# Editing a nanobody against a DUF4399 domain-containing protein

The target, a DUF4399 domain-containing protein from Actinomycetes (possibly one domain of it): MVPLPSQPPPSLVVDAPLPDQLAMGLVVLRYRAENLRIVPVYGPAALDVSPRIGHIHVTVDDAAWHWADGSGEPLIIQSLPPGPHKVWIGLADPTHKILDQKTVNFVVPVHNGHH

The starting nanobody: QVKLQQSGGGLVQPGGSLRLSCAASESDFSLRALGWYRQAPGNQRELVATINFIDKTKYADSVKGRFTISRDNAKNTVYLQMNNLEPGDTAVYYCNLIIAKSPRSFINYWGQGTQVTVSS

Computed backbone of the complex, before any changes:
Amino acid sequence: MVPLPSQPPPSLVVDAPLPDQLAMGLVVLRYRAENLRIVPVYGPAALDVSPRIGHIHVTVDDAAWHWADGSGEPLIIQSLPPGPHKVWIGLADPTHKILDQKTVNFVVPVHNGHH
Amino acid sequence: QVKLQQSGGGLVQPGGSLRLSCAASESDFSLRALGWYRQAPGNQRELVATINFIDKTKYADSVKGRFTISRDNAKNTVYLQMNNLEPGDTAVYYCNLIIAKSPRSFINYWGQGTQVTVSS
Repeated sequence: MVPLPSQPPPSLVVDAPLPDQLAMGLVVLRYRAENLRIVPVYGPAALDVSPRIGHIHVTVDDAAWHWADGSGEPLIIQSLPPGPHKVWIGLADPTHKILDQKTVNFVVPVHNGHH
Repeated sequence: QVKLQQSGGGLVQPGGSLRLSCAASESDFSLRALGWYRQAPGNQRELVATINFIDKTKYADSVKGRFTISRDNAKNTVYLQMNNLEPGDTAVYYCNLIIAKSPRSFINYWGQGTQVTVSS
């Protein structure tokens, strides 16, 4: 067990959307956290877990709302209209304090036959 | 379920100020997106201002520089400070709280509405 003060700082890495899925209008974002394990465990007592645990928060296109995701699975976002978009991802501790963040910008193409 | 209780409306002269309040029965208030909307007779409800969980704000163009949204997480309350009011600001104002569970699943909660009337 590594003491919390001596651990390297947590950081977030987010990949560009998977290109084949984006071409079909499906946004798939892979991500990982360095020096933090993504798990769906929350609350102040979870701050004592070592190595660090946490989760992410996600906002699409500067929407006022967001959601939390502790699954560690790739983010899947459907049904965005054609044109430019962005996704903000915040890496958070179990009390929802933001530790790092990234924004991914991309363009959703126009689809033939899509309704 | 979330309950939103509004207060602070009324009649004011042009150029005047009002502060709207909206108190929420919500244990995770600090995580929520909050907003103010307004609806004048014969019009659709329109966005006035939003504030997200990290205090990032957005405003309708018609109110920028005159209105300020803020939140007090200790009191579970969102505010709209309205300065330099114009007759075009006359409407019923609604506070809004959003709980999101996924990119496709979110729930809007609305306050009961507060009348704001700007006339001489």

The target site comprises His57, Val60, Trp67, Ala68, Ile77 and Trp88 in strands, and Asp62, Ala64, Trp65, His66, Gln78, Ser79, Leu80, His96 and Ile98 in loops. Numbering is sequential along each chain rather than by an antibody scheme.

All structures and binding changes here are computed predictions, not laboratory measurements. Each mutant is compared with the parent sequence, the best design up to that point. The first parent is the starting nanobody, which the model cannot place reliably on the target.

## F53L

F53L, in the binder's CDR2, ranks lower than the parent sequence. It trades an aromatic ring for a smaller, branched side chain. Neither version docks convincingly, so contacts cannot explain the drop.

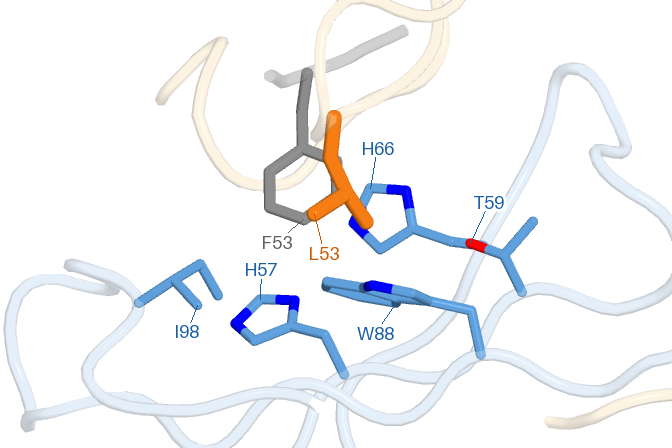
F53L, with the old side chain in gray, the new one in orange and target His57, Thr59, His66, Trp88 and Ile98 in blue. Throughout, dashed lines are the polar contacts of just the one model drawn; the text goes by what most predictions agree on, which may be fewer bonds.

## F106Y

F106Y, in CDR3, leaves the ranking about the same. The edit adds a hydroxyl to the ring, and the binder's placement stays uncertain. Phe106 remains in the parent sequence.

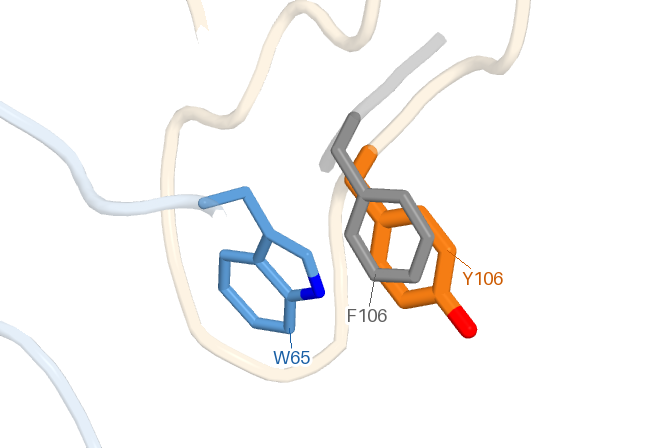
F106Y beside target Trp65.

## L31K

With L31K, in CDR1, the modelled interaction gets weaker. A charged side chain may suit this position less than a hydrophobic one, but there is no trustworthy pose in which to check.

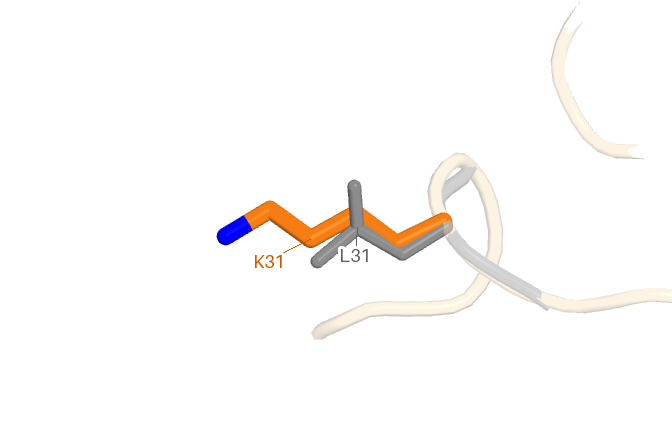
L31K, with the old binder laid onto the new pose and no target residue close enough to draw.

## F53Y

F53Y is predicted to bind worse. Tyrosine keeps the ring and adds a polar tip, which may be unwelcome here, although the pose is still too uncertain to say.

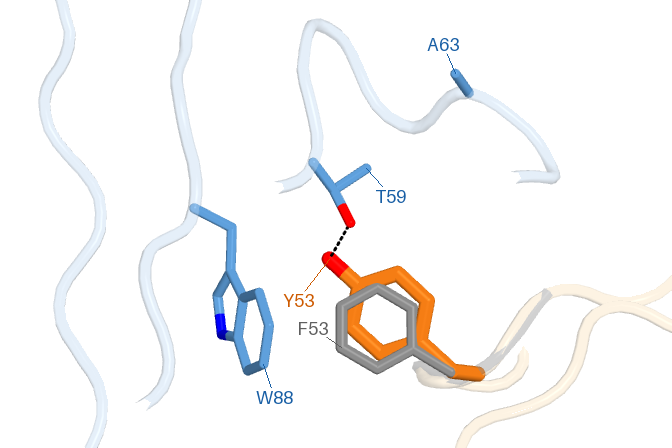
F53Y, with the old binder laid onto the new pose, near target Thr59, Ala63 and Trp88.

## F53W

F53W ranks higher and becomes the parent sequence. A credible pose now appears, with binder Trp53 resting against target His57, His66, Trp88 and Ile98. Its broad indole plausibly covers this largely aromatic patch more fully than leucine, phenylalanine or tyrosine can.

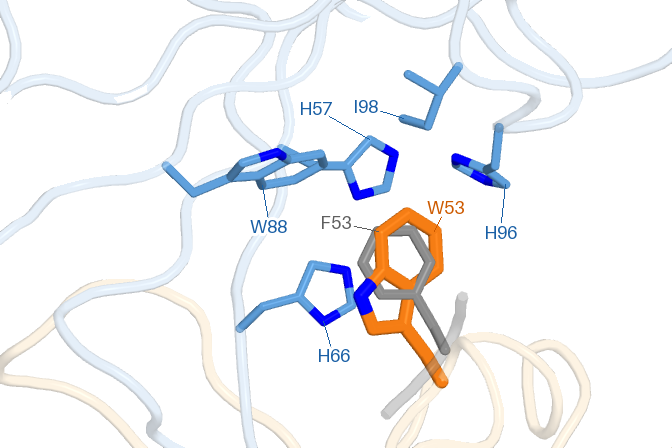
F53W among target His57, His66, Trp88, His96 and Ile98.

## F106R

F106R is predicted to bind far better and is carried forward alongside F53W. Binder Arg106 lies against target Trp65, as the phenylalanine did, and binder Arg104 gains contact with target Ser79. A flexible side chain may fit beside the indole more easily than a rigid ring, though the contacts change little for so large a gain.

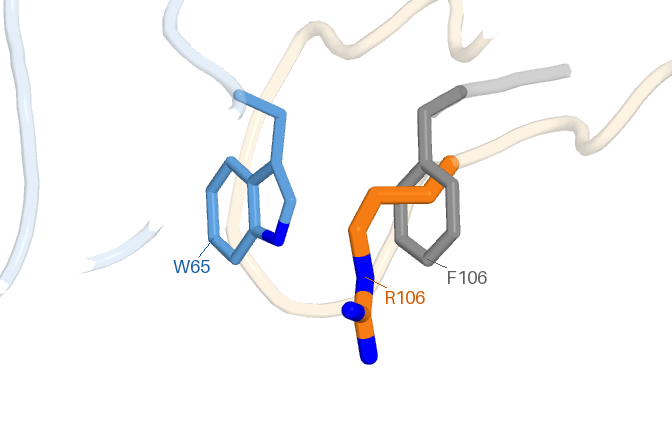
F106R next to target Trp65.

## W53F

Reverting position 53 with W53F gives a mutant expected to be a weaker binder. Phenylalanine reaches the same target residues, His57, His66, Trp88 and Ile98, and binder Lys56 even gains a salt bridge to target Asp62. The smaller ring presumably covers less of the patch. Trp53, now preferred in two backgrounds, stays.

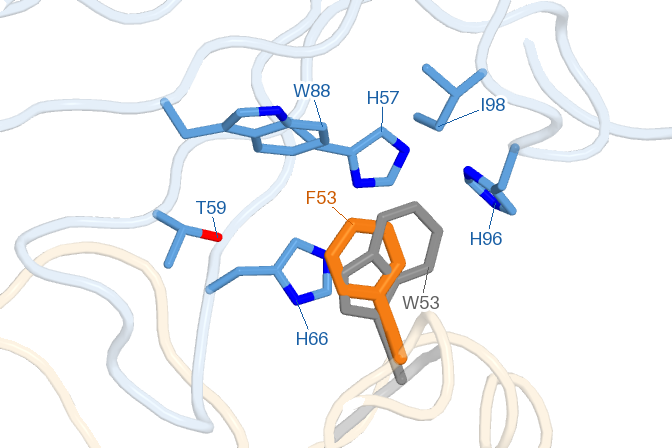
W53F among target His57, Thr59, His66, Trp88, His96 and Ile98.

## S102P

S102P, in CDR3, ranks lower. Binder Ser102 only grazes target Trp65 and Trp67, whereas proline sits firmly against Trp67. Binder Ala100 also gains contact with Trp67, but Lys101 loses its backbone hydrogen bond to it, and Pro103 leaves both tryptophans while picking up target Gln78. Proline's constrained backbone seems to rearrange the loop at a net cost.

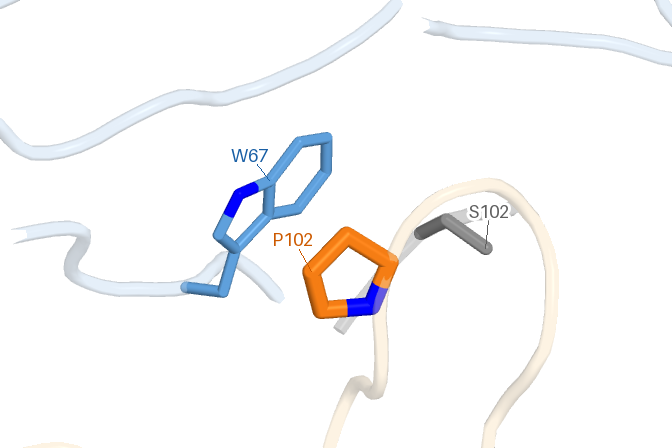
S102P beside target Trp67.

## K101D

K101D makes little difference to predicted binding and is not kept. Binder Lys101 forms a backbone hydrogen bond to target Trp67, which aspartate merely brushes, and binder Arg104 loses contact with target Ser79. Tolerance of a charge reversal suggests that the lysine's charge matters little.

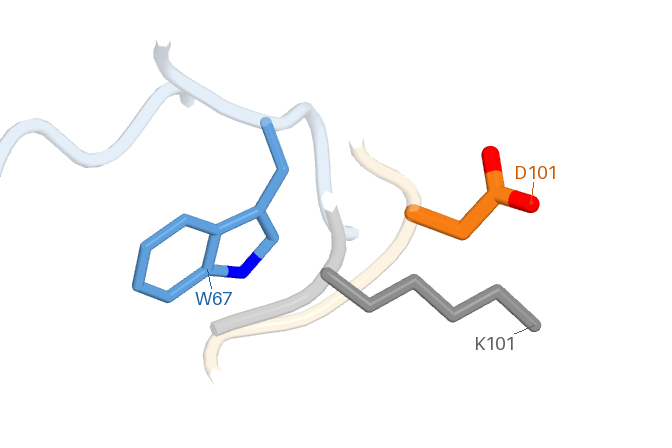
K101D near target Trp67.

## S102T

The modelled interaction weakens with S102T. Threonine keeps serine's faint contact with target Trp67 but not with Trp65, and binder Pro103 comes away from target Ile77. Like proline, the branched threonine may restrict the loop and displace its neighbour, so Ser102 is retained.

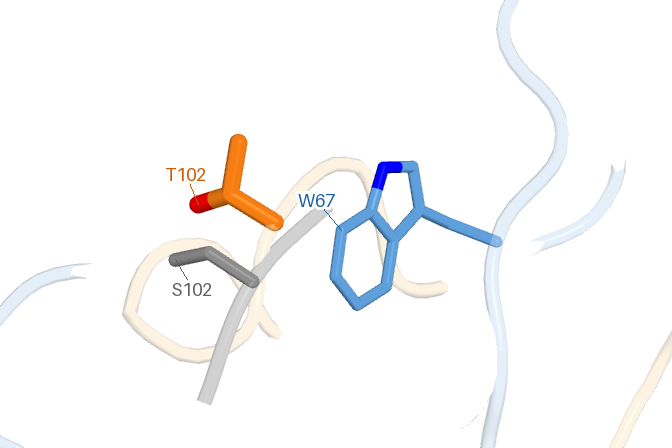
S102T near target Trp67.

## L31G

L31G is expected to be a much weaker binder. In the parent sequence, Leu31 lies against target His96 and makes a backbone hydrogen bond to target His66. With glycine, the model no longer finds a dependable pose. Together with L31K, this suggests that CDR1 needs a hydrophobic side chain here, perhaps to steady the loop as well as to touch the target.

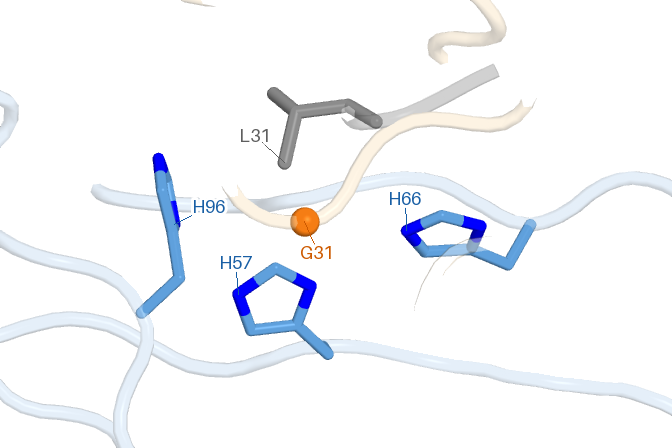
L31G with target His57, His66 and His96.

## R104K

R104K, in CDR3, ranks about level with the parent sequence, which keeps its arginine. Both residues lean on target Ser79. Either long, positive side chain apparently serves, with no evident need for the guanidinium group.

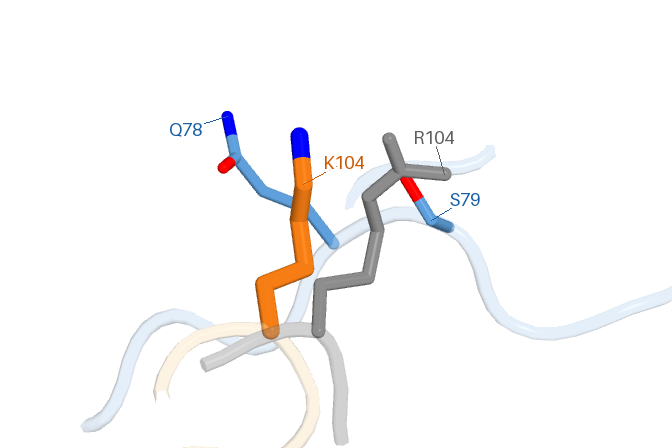
R104K beside target Gln78 and Ser79.

## A100M

A100M, in CDR3, ranks far lower. Binder Ala100 tucks its methyl group against target Trp65, while the methionine mutant cannot be placed with confidence. There is probably too little room for a long side chain.

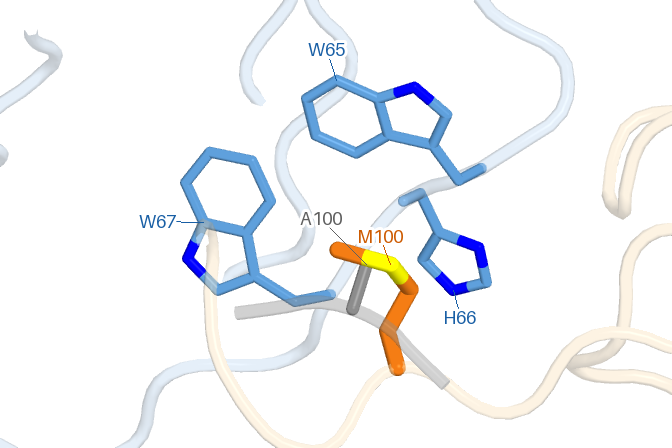
A100M with target Trp65, His66 and Trp67.

## A100L

Predicted binding is far worse with A100L. Leucine also replaces the small contact with target Trp65 and leaves the pose uncertain. Since both an unbranched and a branched hydrophobic residue fare badly, size is the likely problem, and Ala100 stays.

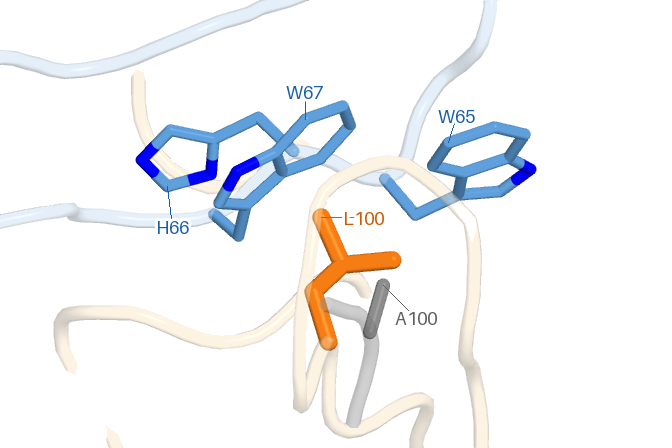
A100L, with the mutant laid onto the earlier design's pose, by target Trp65, His66 and Trp67.

## K101L

With K101L, the modelled interaction is essentially unchanged. Leucine only skims target Trp67, without the backbone hydrogen bond. On the binder, Pro103 loses target Trp65 and Arg104 loses target Ser79, while Lys56 gains a salt bridge to target Asp62. Positive, negative and hydrophobic residues rank alike at 101, so this side chain appears to contribute little. Lys101 remains.

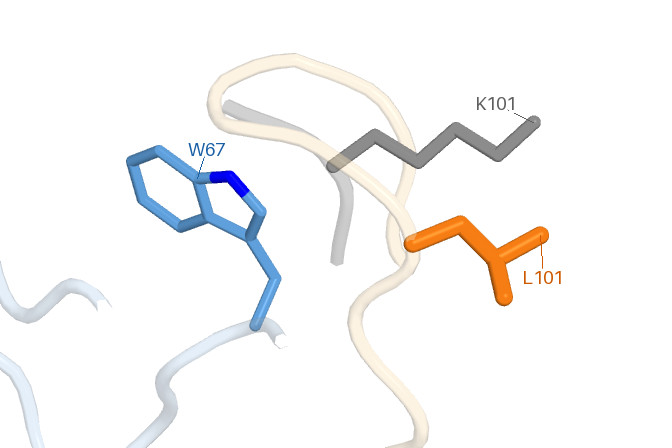
K101L near target Trp67.

## R106L

R106L is predicted to bind about as well as the parent sequence and is not adopted. Leucine lies against target Trp65 just as arginine does. The advantage over phenylalanine therefore seems not to require a positive charge, since an aliphatic surface does as well.

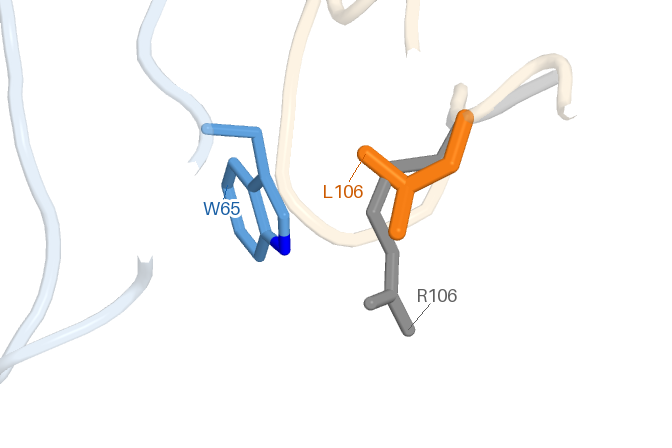
R106L next to target Trp65.

## R106Y

R106Y makes the modelled interaction much weaker. Tyrosine still touches target Trp65, but binder Asn52 loses target Ala64, Lys101 loses its backbone hydrogen bond to target Trp67, and Pro103 loses Trp65. A rigid ring at 106 may push the surrounding loops out of position. That would also fit phenylalanine's poor showing and the earlier tie between the two aromatics.

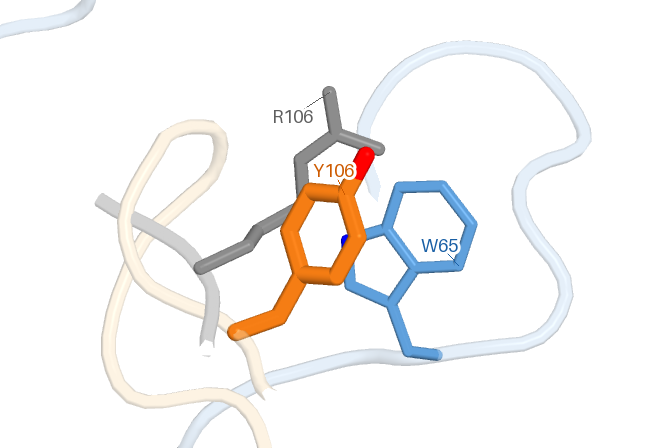
R106Y next to target Trp65.

## P103F

P103F, in CDR3, is expected to be a stronger binder and joins the parent sequence. Binder Pro103 contacts target Trp65, Trp67, Ile77 and Leu80, and phenylalanine keeps these while also reaching Val60. Filling more of this hydrophobic patch apparently outweighs the losses elsewhere: binder Ala100 against target Trp65, Lys101's backbone hydrogen bond to Trp67, and Arg104's packing against Ser79.

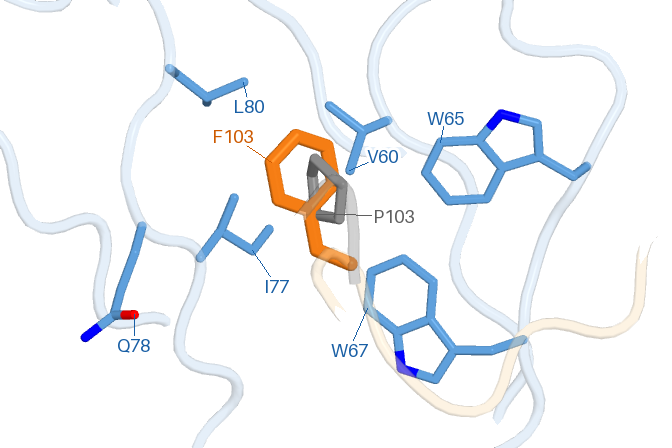
P103F among target Val60, Trp65, Trp67, Ile77, Gln78 and Leu80.

## K58R

K58R, in CDR2, leaves predicted binding about where it was and is not kept. Binder Lys58 donates a hydrogen bond to the backbone of target Asp62, whereas arginine makes only glancing contact with that residue. The bond seems to add little.

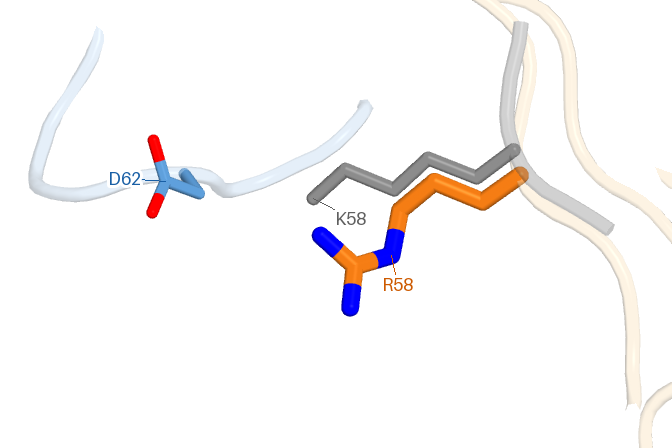
K58R beside target Asp62.

## The final design

The best design overall carries F53W/P103F/F106R: QVKLQQSGGGLVQPGGSLRLSCAASESDFSLRALGWYRQAPGNQRELVATINWIDKTKYADSVKGRFTISRDNAKNTVYLQMNNLEPGDTAVYYCNLIIAKSFRSRINYWGQGTQVTVSS

It ranks far higher than the starting nanobody, and its interface is predicted with confidence.

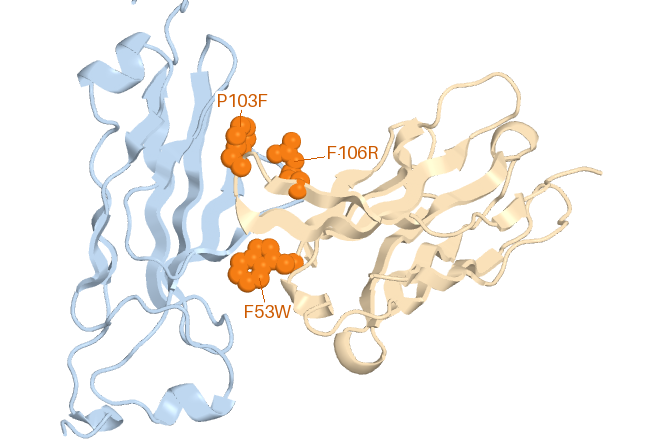
The final complex, with the target in pale blue, the binder in pale orange and the side chains that differ from the start as orange spheres.

## What this target wants from a binder

The predictions favor large aromatic side chains on two patches of the target. Binder position 53 does best with tryptophan, set against target His57, His66, Trp88 and Ile98. Position 103 prefers phenylalanine to proline against target Val60, Trp65, Trp67, Ile77 and Leu80.

Target Trp65 is a hub, also touched by binder Ala33, Ile98 and Arg106. At 106, the predictions favor arginine or leucine over an aromatic ring. They also favor keeping binder Leu31 against target His96, and small residues in CDR3, with alanine at 100 and serine at 102. Binder Ala33 and Asn52 meet target Ala64, but neither is varied here.

Polar contacts look secondary. In the final model, binder Lys58 hydrogen-bonds to the backbone of target Asp62 and binder Arg104 to target Ser79, yet swapping lysine and arginine changes little at either position in the backgrounds tried. Position 101 tolerates very different side chains.

The edits to avoid, on these predictions, are bulk at 100, phenylalanine or tyrosine at 106, glycine or lysine at 31, proline or threonine at 102, and leucine, phenylalanine or tyrosine in place of Trp53.